Biochemist: The target is the Ubiquitin fusion degradation protein UFD1 N-terminal subdomain 1 domain-containing protein, from Mesangiospermae.

Target sequence: MDFELRSAREKLEREQRERMQRAKAKADRERRAKAEAARRRDALEASNRERRLDAARAQEEADQKMEEVMQLGKGISFSHMFEALRYDGPGDKIKLPPSSFKDLSDQGALDKGPMYFRLSKVRDRVPGTSPDQDAEEATCCGVLEFTAREGSAQLPSHVWNNLFQSDIPDVPLIEVSIS

Starting minibinder: SDDDEEEIRALARLGFRLWIAMQRLKRRKRDGSADPDEARRLIREHRRVFRATMRRIDEVAERRNA

Structural biologist: All structures and outcomes here are computed predictions, not measurements.

Biochemist: What does changing isoleucine 57 to tyrosine do, in the binder's second helix?

Structural biologist: The modelled interface improves. Ile57 has no steady contact, whereas tyrosine lies against the target's Pro98 and Lys102 and hydrogen-bonds to the Pro98 backbone. Its longer reach probably helps. This mutant becomes the running best.

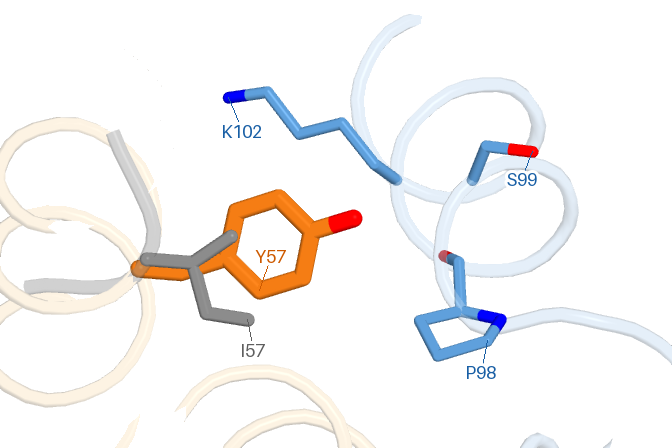
Isoleucine 57 to tyrosine, overlaid near Pro98 and Lys102, with the old side chain gray, the new orange and target residues blue. Dashes in these pictures mark polar contacts in a single prediction; the discussion ignores those that don't recur across predictions.

Biochemist: And tyrosine 57 to lysine?

Structural biologist: Predicted binding is sharply reduced, with no reliable placement of the binder. Lysine gives up the ring and may be repelled by the target's Lys102. Tyrosine stays.

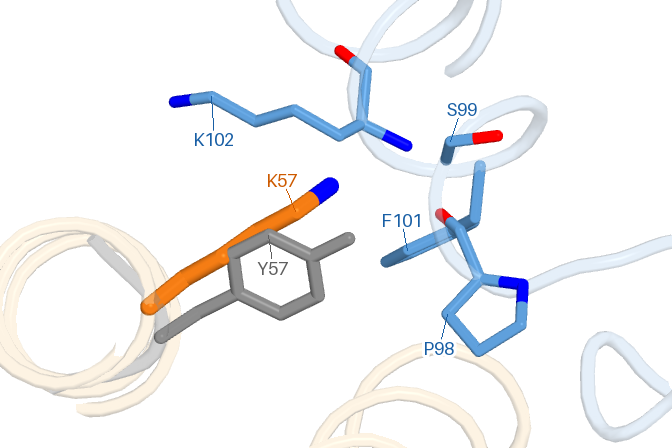
Tyrosine 57 to lysine, overlaid on the earlier pose near target Pro98 and Lys102.

Biochemist: What about arginine 13 to leucine and phenylalanine 16 to methionine, in the first helix, with tyrosine 57 to histidine?

Structural biologist: The modelled interface deteriorates badly, leaving no trustworthy pose. In the running best, Arg13 touches target Thr147, while Phe16 sits against Phe101 and the loop from Val143 to Phe146. Losing that ring could be costly, but the substitutions cannot be separated.

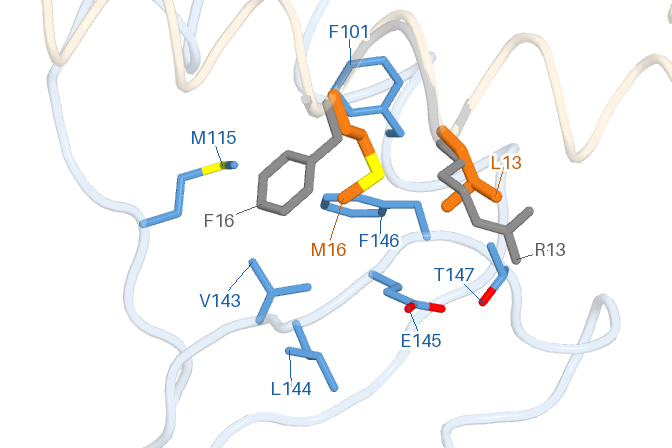
Phenylalanine 16 to methionine and arginine 13 to leucine, overlaid near target Phe101 and Thr147.

Biochemist: Suppose we combine isoleucine 8 to tryptophan, phenylalanine 16 to methionine and phenylalanine 50 to methionine?

Structural biologist: Predicted binding is greatly reduced, and the pose is uncertain. Ile8 normally meets target Pro98, and both phenylalanines meet Phe101. Flexible methionines may cover that aromatic patch poorly, though the bulky tryptophan could also be responsible.

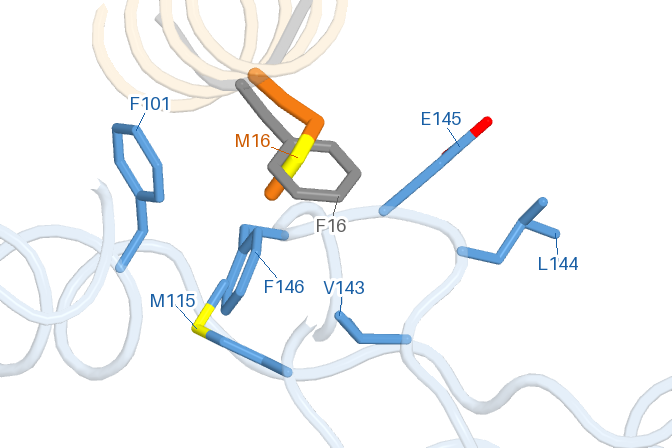
Phenylalanine 16 to methionine, overlaid near target Phe101 and Phe146.

Biochemist: How does tryptophan 19 to phenylalanine fare, in the first helix?

Structural biologist: The modelled interface deteriorates markedly, so tryptophan stays. Phenylalanine keeps target Leu110 and reaches Met115, but loses Gly113, Pro114 and the hydrogen bond to Leu110's backbone. With these neighbours, the smaller ring apparently cannot compensate.

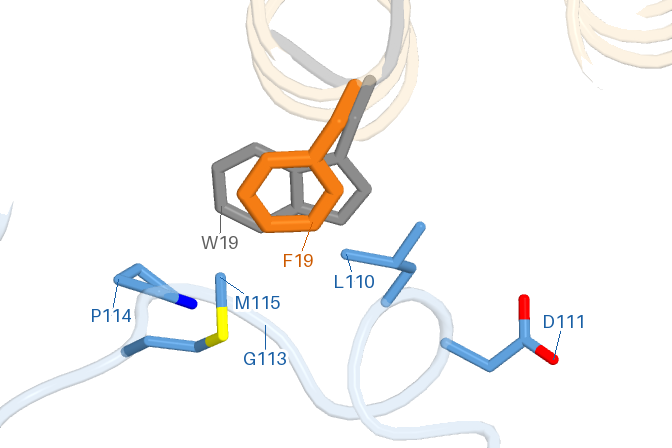
Tryptophan 19 to phenylalanine beside target Leu110, Gly113 and Met115.

Biochemist: Take phenylalanine 16 to tyrosine, glutamine 23 to leucine and lysine 26 to arginine, all in that helix.

Structural biologist: Predicted binding is improved, and all three carry forward. Tyr16 keeps the ring's contacts and adds a hydrogen bond to the target's Val143 backbone. Leu23 settles against Gly113, which glutamine only grazes, and Arg26 comes just within reach of Leu110 and Asp111. Any of these may contribute.

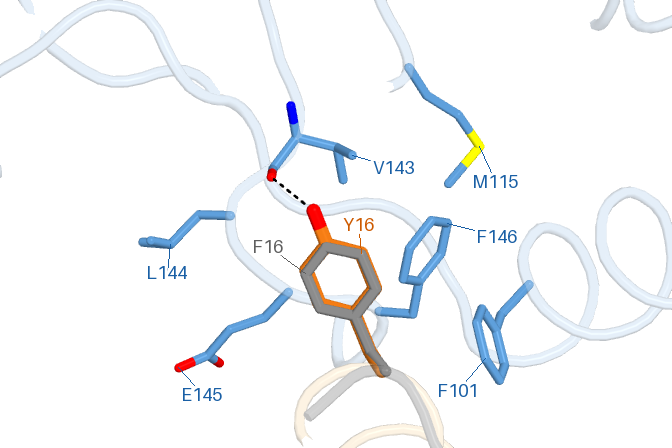
Phenylalanine 16 to tyrosine beside target Phe101 and Val143.

Biochemist: What happens with tryptophan 19 to phenylalanine, methionine 22 to isoleucine and arginine 56 to alanine?

Structural biologist: The modelled interface improves, making this the running best. Phe19 gives up tryptophan's hydrogen bond but now touches target Phe101 and Ala109 alongside Leu110 and Met115. Ile22 and the binder's Arg47 gain contact with Leu110, and Arg26 forms a salt bridge with Asp111. Position 56 makes no steady contact either way. Phenylalanine's value at 19 seems to depend on its neighbours.

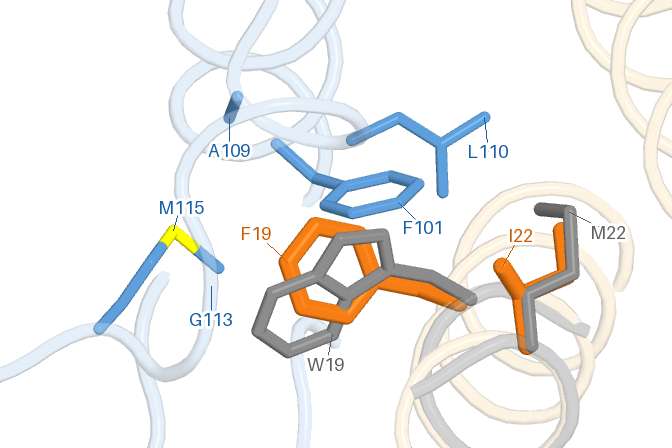
Tryptophan 19 to phenylalanine and methionine 22 to isoleucine, overlaid near target Phe101 and Leu110.

Biochemist: And glutamate 7 to methionine, phenylalanine 19 to arginine and arginine 51 to asparagine?

Structural biologist: Predicted binding is strongly reduced. Arg19 pairs with target Asp111 but abandons Phe101, Ala109 and Met115. The pose shifts, and Ile22 loses Leu110. Positions 7 and 51 stay off the target, so a charge in this hydrophobic patch is the likeliest cause.

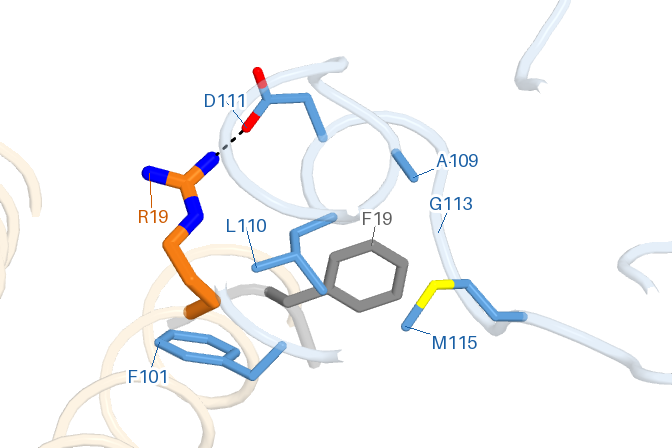
Phenylalanine 19 to arginine near target Leu110 and Asp111.

Biochemist: What of alanine 56 to leucine, in the second helix?

Structural biologist: The modelled interface deteriorates severely, with no dependable pose. Ala56 has no steady target contact, so the contacts don't explain this.

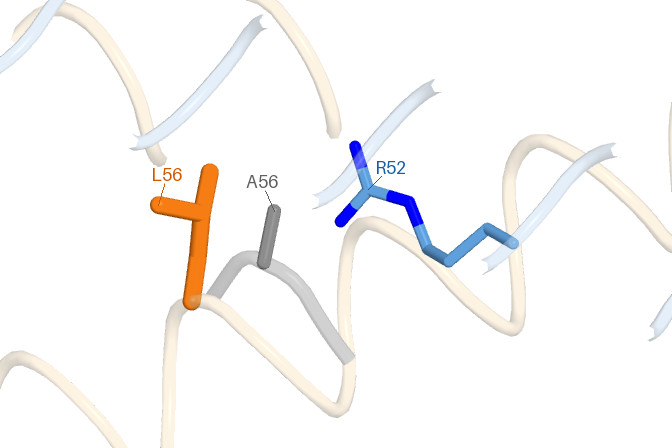
Alanine 56 to leucine, overlaid on the earlier pose with the target's Arg52.

Biochemist: How about tyrosine 16 to phenylalanine, alanine 52 to arginine and tyrosine 57 to methionine?

Structural biologist: Predicted binding is essentially unchanged, and the running best stands. Phe16 keeps the packing without the Val143 hydrogen bond. Met57 retains target Pro98 but loses Lys102 and tyrosine's backbone hydrogen bond, by now made to Ser99. The binder's Arg52 finds no partner. Neither hydroxyl appears essential here.

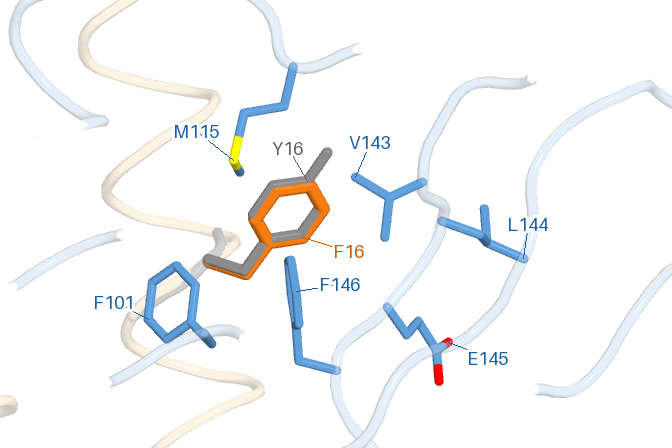
Tyrosine 16 to phenylalanine beside target Phe101 and Val143.

Biochemist: Does arginine 13 to tyrosine matter?

Structural biologist: The modelled interface holds about level. Tyrosine keeps target Thr147 and adds Glu145 without evident benefit, so arginine remains.

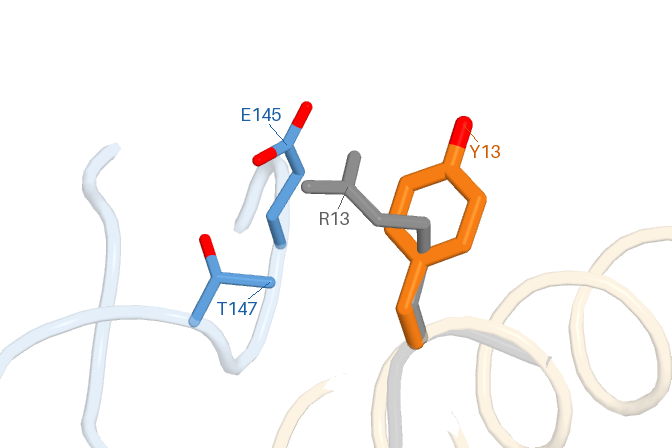
Arginine 13 to tyrosine beside target Glu145 and Thr147.

Biochemist: Then arginine 13 to glutamine, leucine 23 to asparagine and alanine 52 to histidine?

Structural biologist: Predicted binding is about the same, and none is kept. Gln13 adds target Glu145 and a hydrogen bond to Phe146's backbone. Asn23 keeps Gly113 but loses Pro114, which Phe19 picks up, while His52 makes no steady contact. These positions may be tolerant, or the effects may cancel.

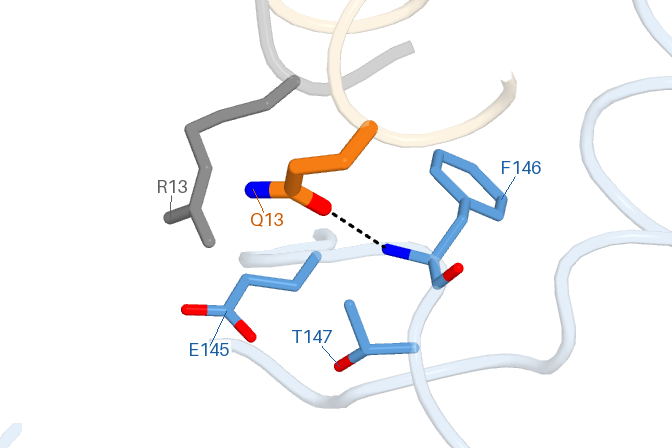
Arginine 13 to glutamine beside target Glu145, Phe146 and Thr147.

Biochemist: What does isoleucine 8 to leucine do, early in the first helix?

Structural biologist: It leaves predicted binding roughly unchanged. Leucine only brushes target Pro98, suggesting that isoleucine's closer contact matters little. Isoleucine stays.

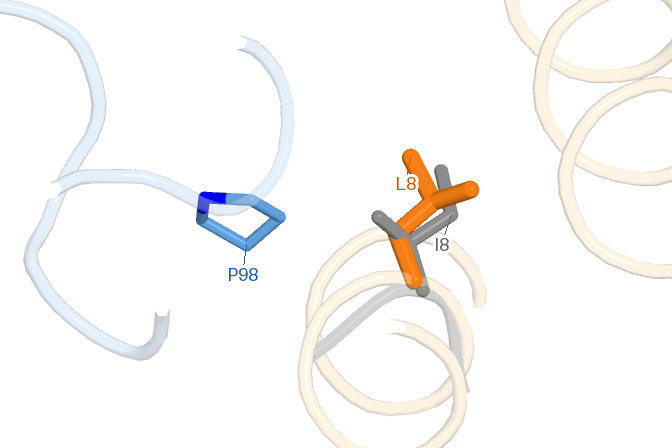
Isoleucine 8 to leucine beside target Pro98.

Biochemist: Consider aspartate 3 to leucine, arginine 26 to glutamate and arginine 44 to alanine.

Structural biologist: The modelled interface is much the same, so the running best remains. Glu26 loses both the salt bridge to target Asp111 and a hydrogen bond to Leu110's backbone; positions 3 and 44 never engage steadily. Arg26's polar links look dispensable, perhaps because water competes for them.

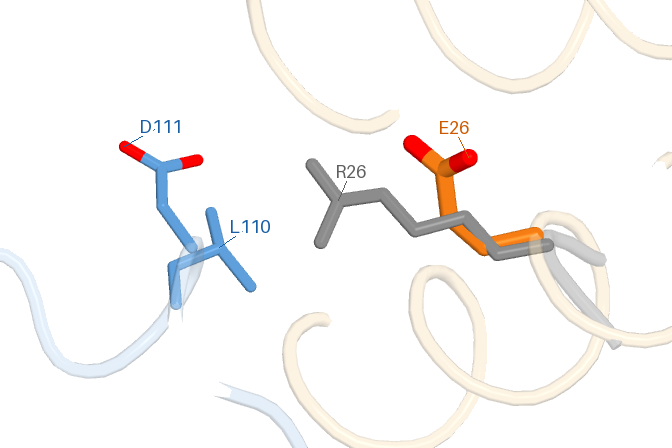
Arginine 26 to glutamate near target Leu110 and Asp111.

Biochemist: And phenylalanine 19 to tryptophan, tyrosine 57 to tryptophan and arginine 63 to aspartate?

Structural biologist: Predicted binding is heavily reduced, and no convincing pose emerges. Larger rings might crowd the target around Leu110 and Pro98, while Arg63 has no steady contact to lose. No single substitution can be blamed.

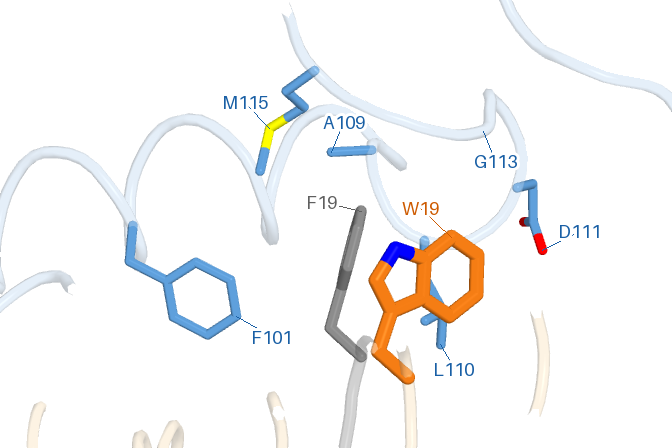
Phenylalanine 19 to tryptophan, overlaid near target Phe101 and Leu110.

Biochemist: What about arginine 9 to asparagine, phenylalanine 19 to tyrosine and leucine 23 to threonine?

Structural biologist: The modelled interface deteriorates greatly. Tyr19 hydrogen-bonds to the backbone of target Gly113 and Met115 but leaves Phe101 and Ala109. Asn9 and Thr23 keep only faint contacts, and Ile22 and Arg47 lose Leu110. The new hydrogen bonds apparently cannot repay the lost packing.

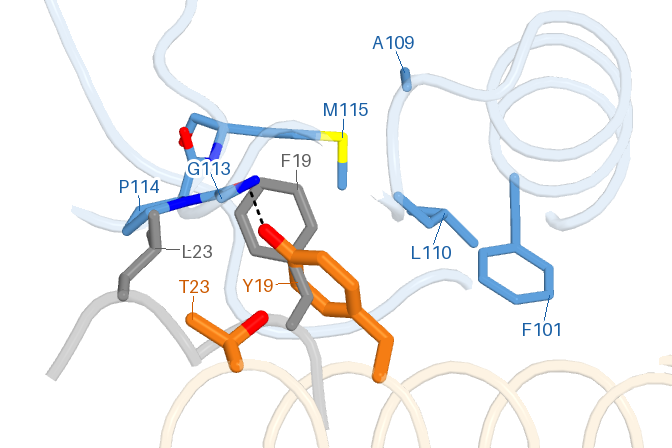
Phenylalanine 19 to tyrosine and leucine 23 to threonine near target Gly113, Pro114 and Met115.

Biochemist: How does phenylalanine 50 to valine fare, in the second helix?

Structural biologist: Predicted binding is drastically reduced, and the binder cannot be placed reliably. Phe50 spans target Phe101 and Leu110; valine is probably too short to do so.

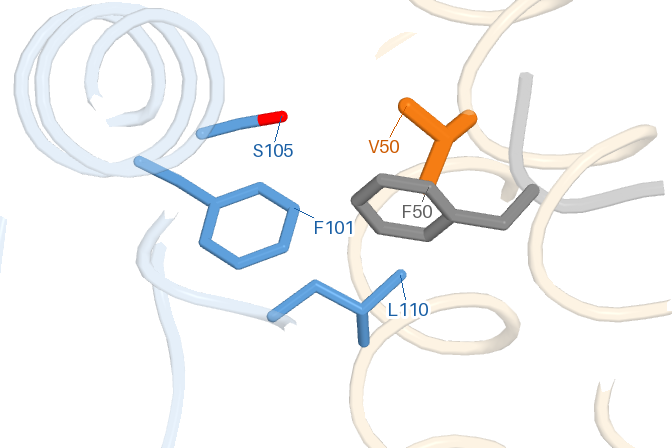
Phenylalanine 50 to valine, overlaid near target Phe101 and Leu110.

Biochemist: And phenylalanine 19 to tryptophan, lysine replacing arginine 26, and arginine 27 to alanine?

Structural biologist: The modelled interface deteriorates. Trp19 regains its hydrogen bond to target Leu110 but loses Phe101 and Ala109, and Ile22 and Arg47 come off Leu110. Lys26 only grazes Asp111, and position 27 has no steady contact. Since even glutamate is tolerated at 26, the larger ring is the likelier cause.

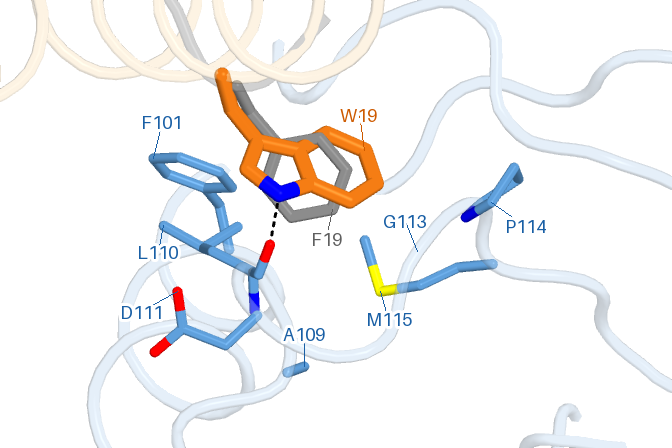
Phenylalanine 19 to tryptophan near target Phe101, Leu110 and Met115.

Biochemist: Which design comes out best overall?

Structural biologist: The one with Tyr16, Phe19, Ile22, Leu23, Arg26, Ala56 and Tyr57. Its modelled interface is confident, and predicted binding is greatly improved over the start.

Final sequence: SDDDEEEIRALARLGYRLFIAILRLRRRKRDGSADPDEARRLIREHRRVFRATMRAYDEVAERRNA

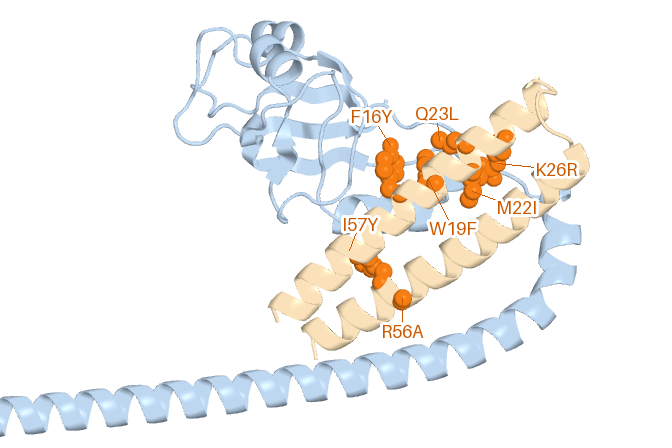
The final complex, with the target pale blue, the binder pale orange and side chains that differ from the start as orange spheres.

Biochemist: So what does this target want from a binder?

Structural biologist: The predictions favor hydrophobic cover for the target's Phe101, Leu110 and Met115. On the binder, that means phenylalanine at 50, tyrosine or phenylalanine at 16, and phenylalanine at 19 when accompanied by neighbours such as Ile22. Tyrosine at 57 suits target Pro98 and Lys102, though methionine is tolerated in combination. Positions 8, 13 and 26 look more forgiving.

The predictions disfavor valine at 50, lysine at 57, leucine at 56 and, less certainly, methionine at 16. They also argue against arginine, tyrosine or tryptophan at 19 in the final setting, where each gains a polar link at the expense of packing against Phe101.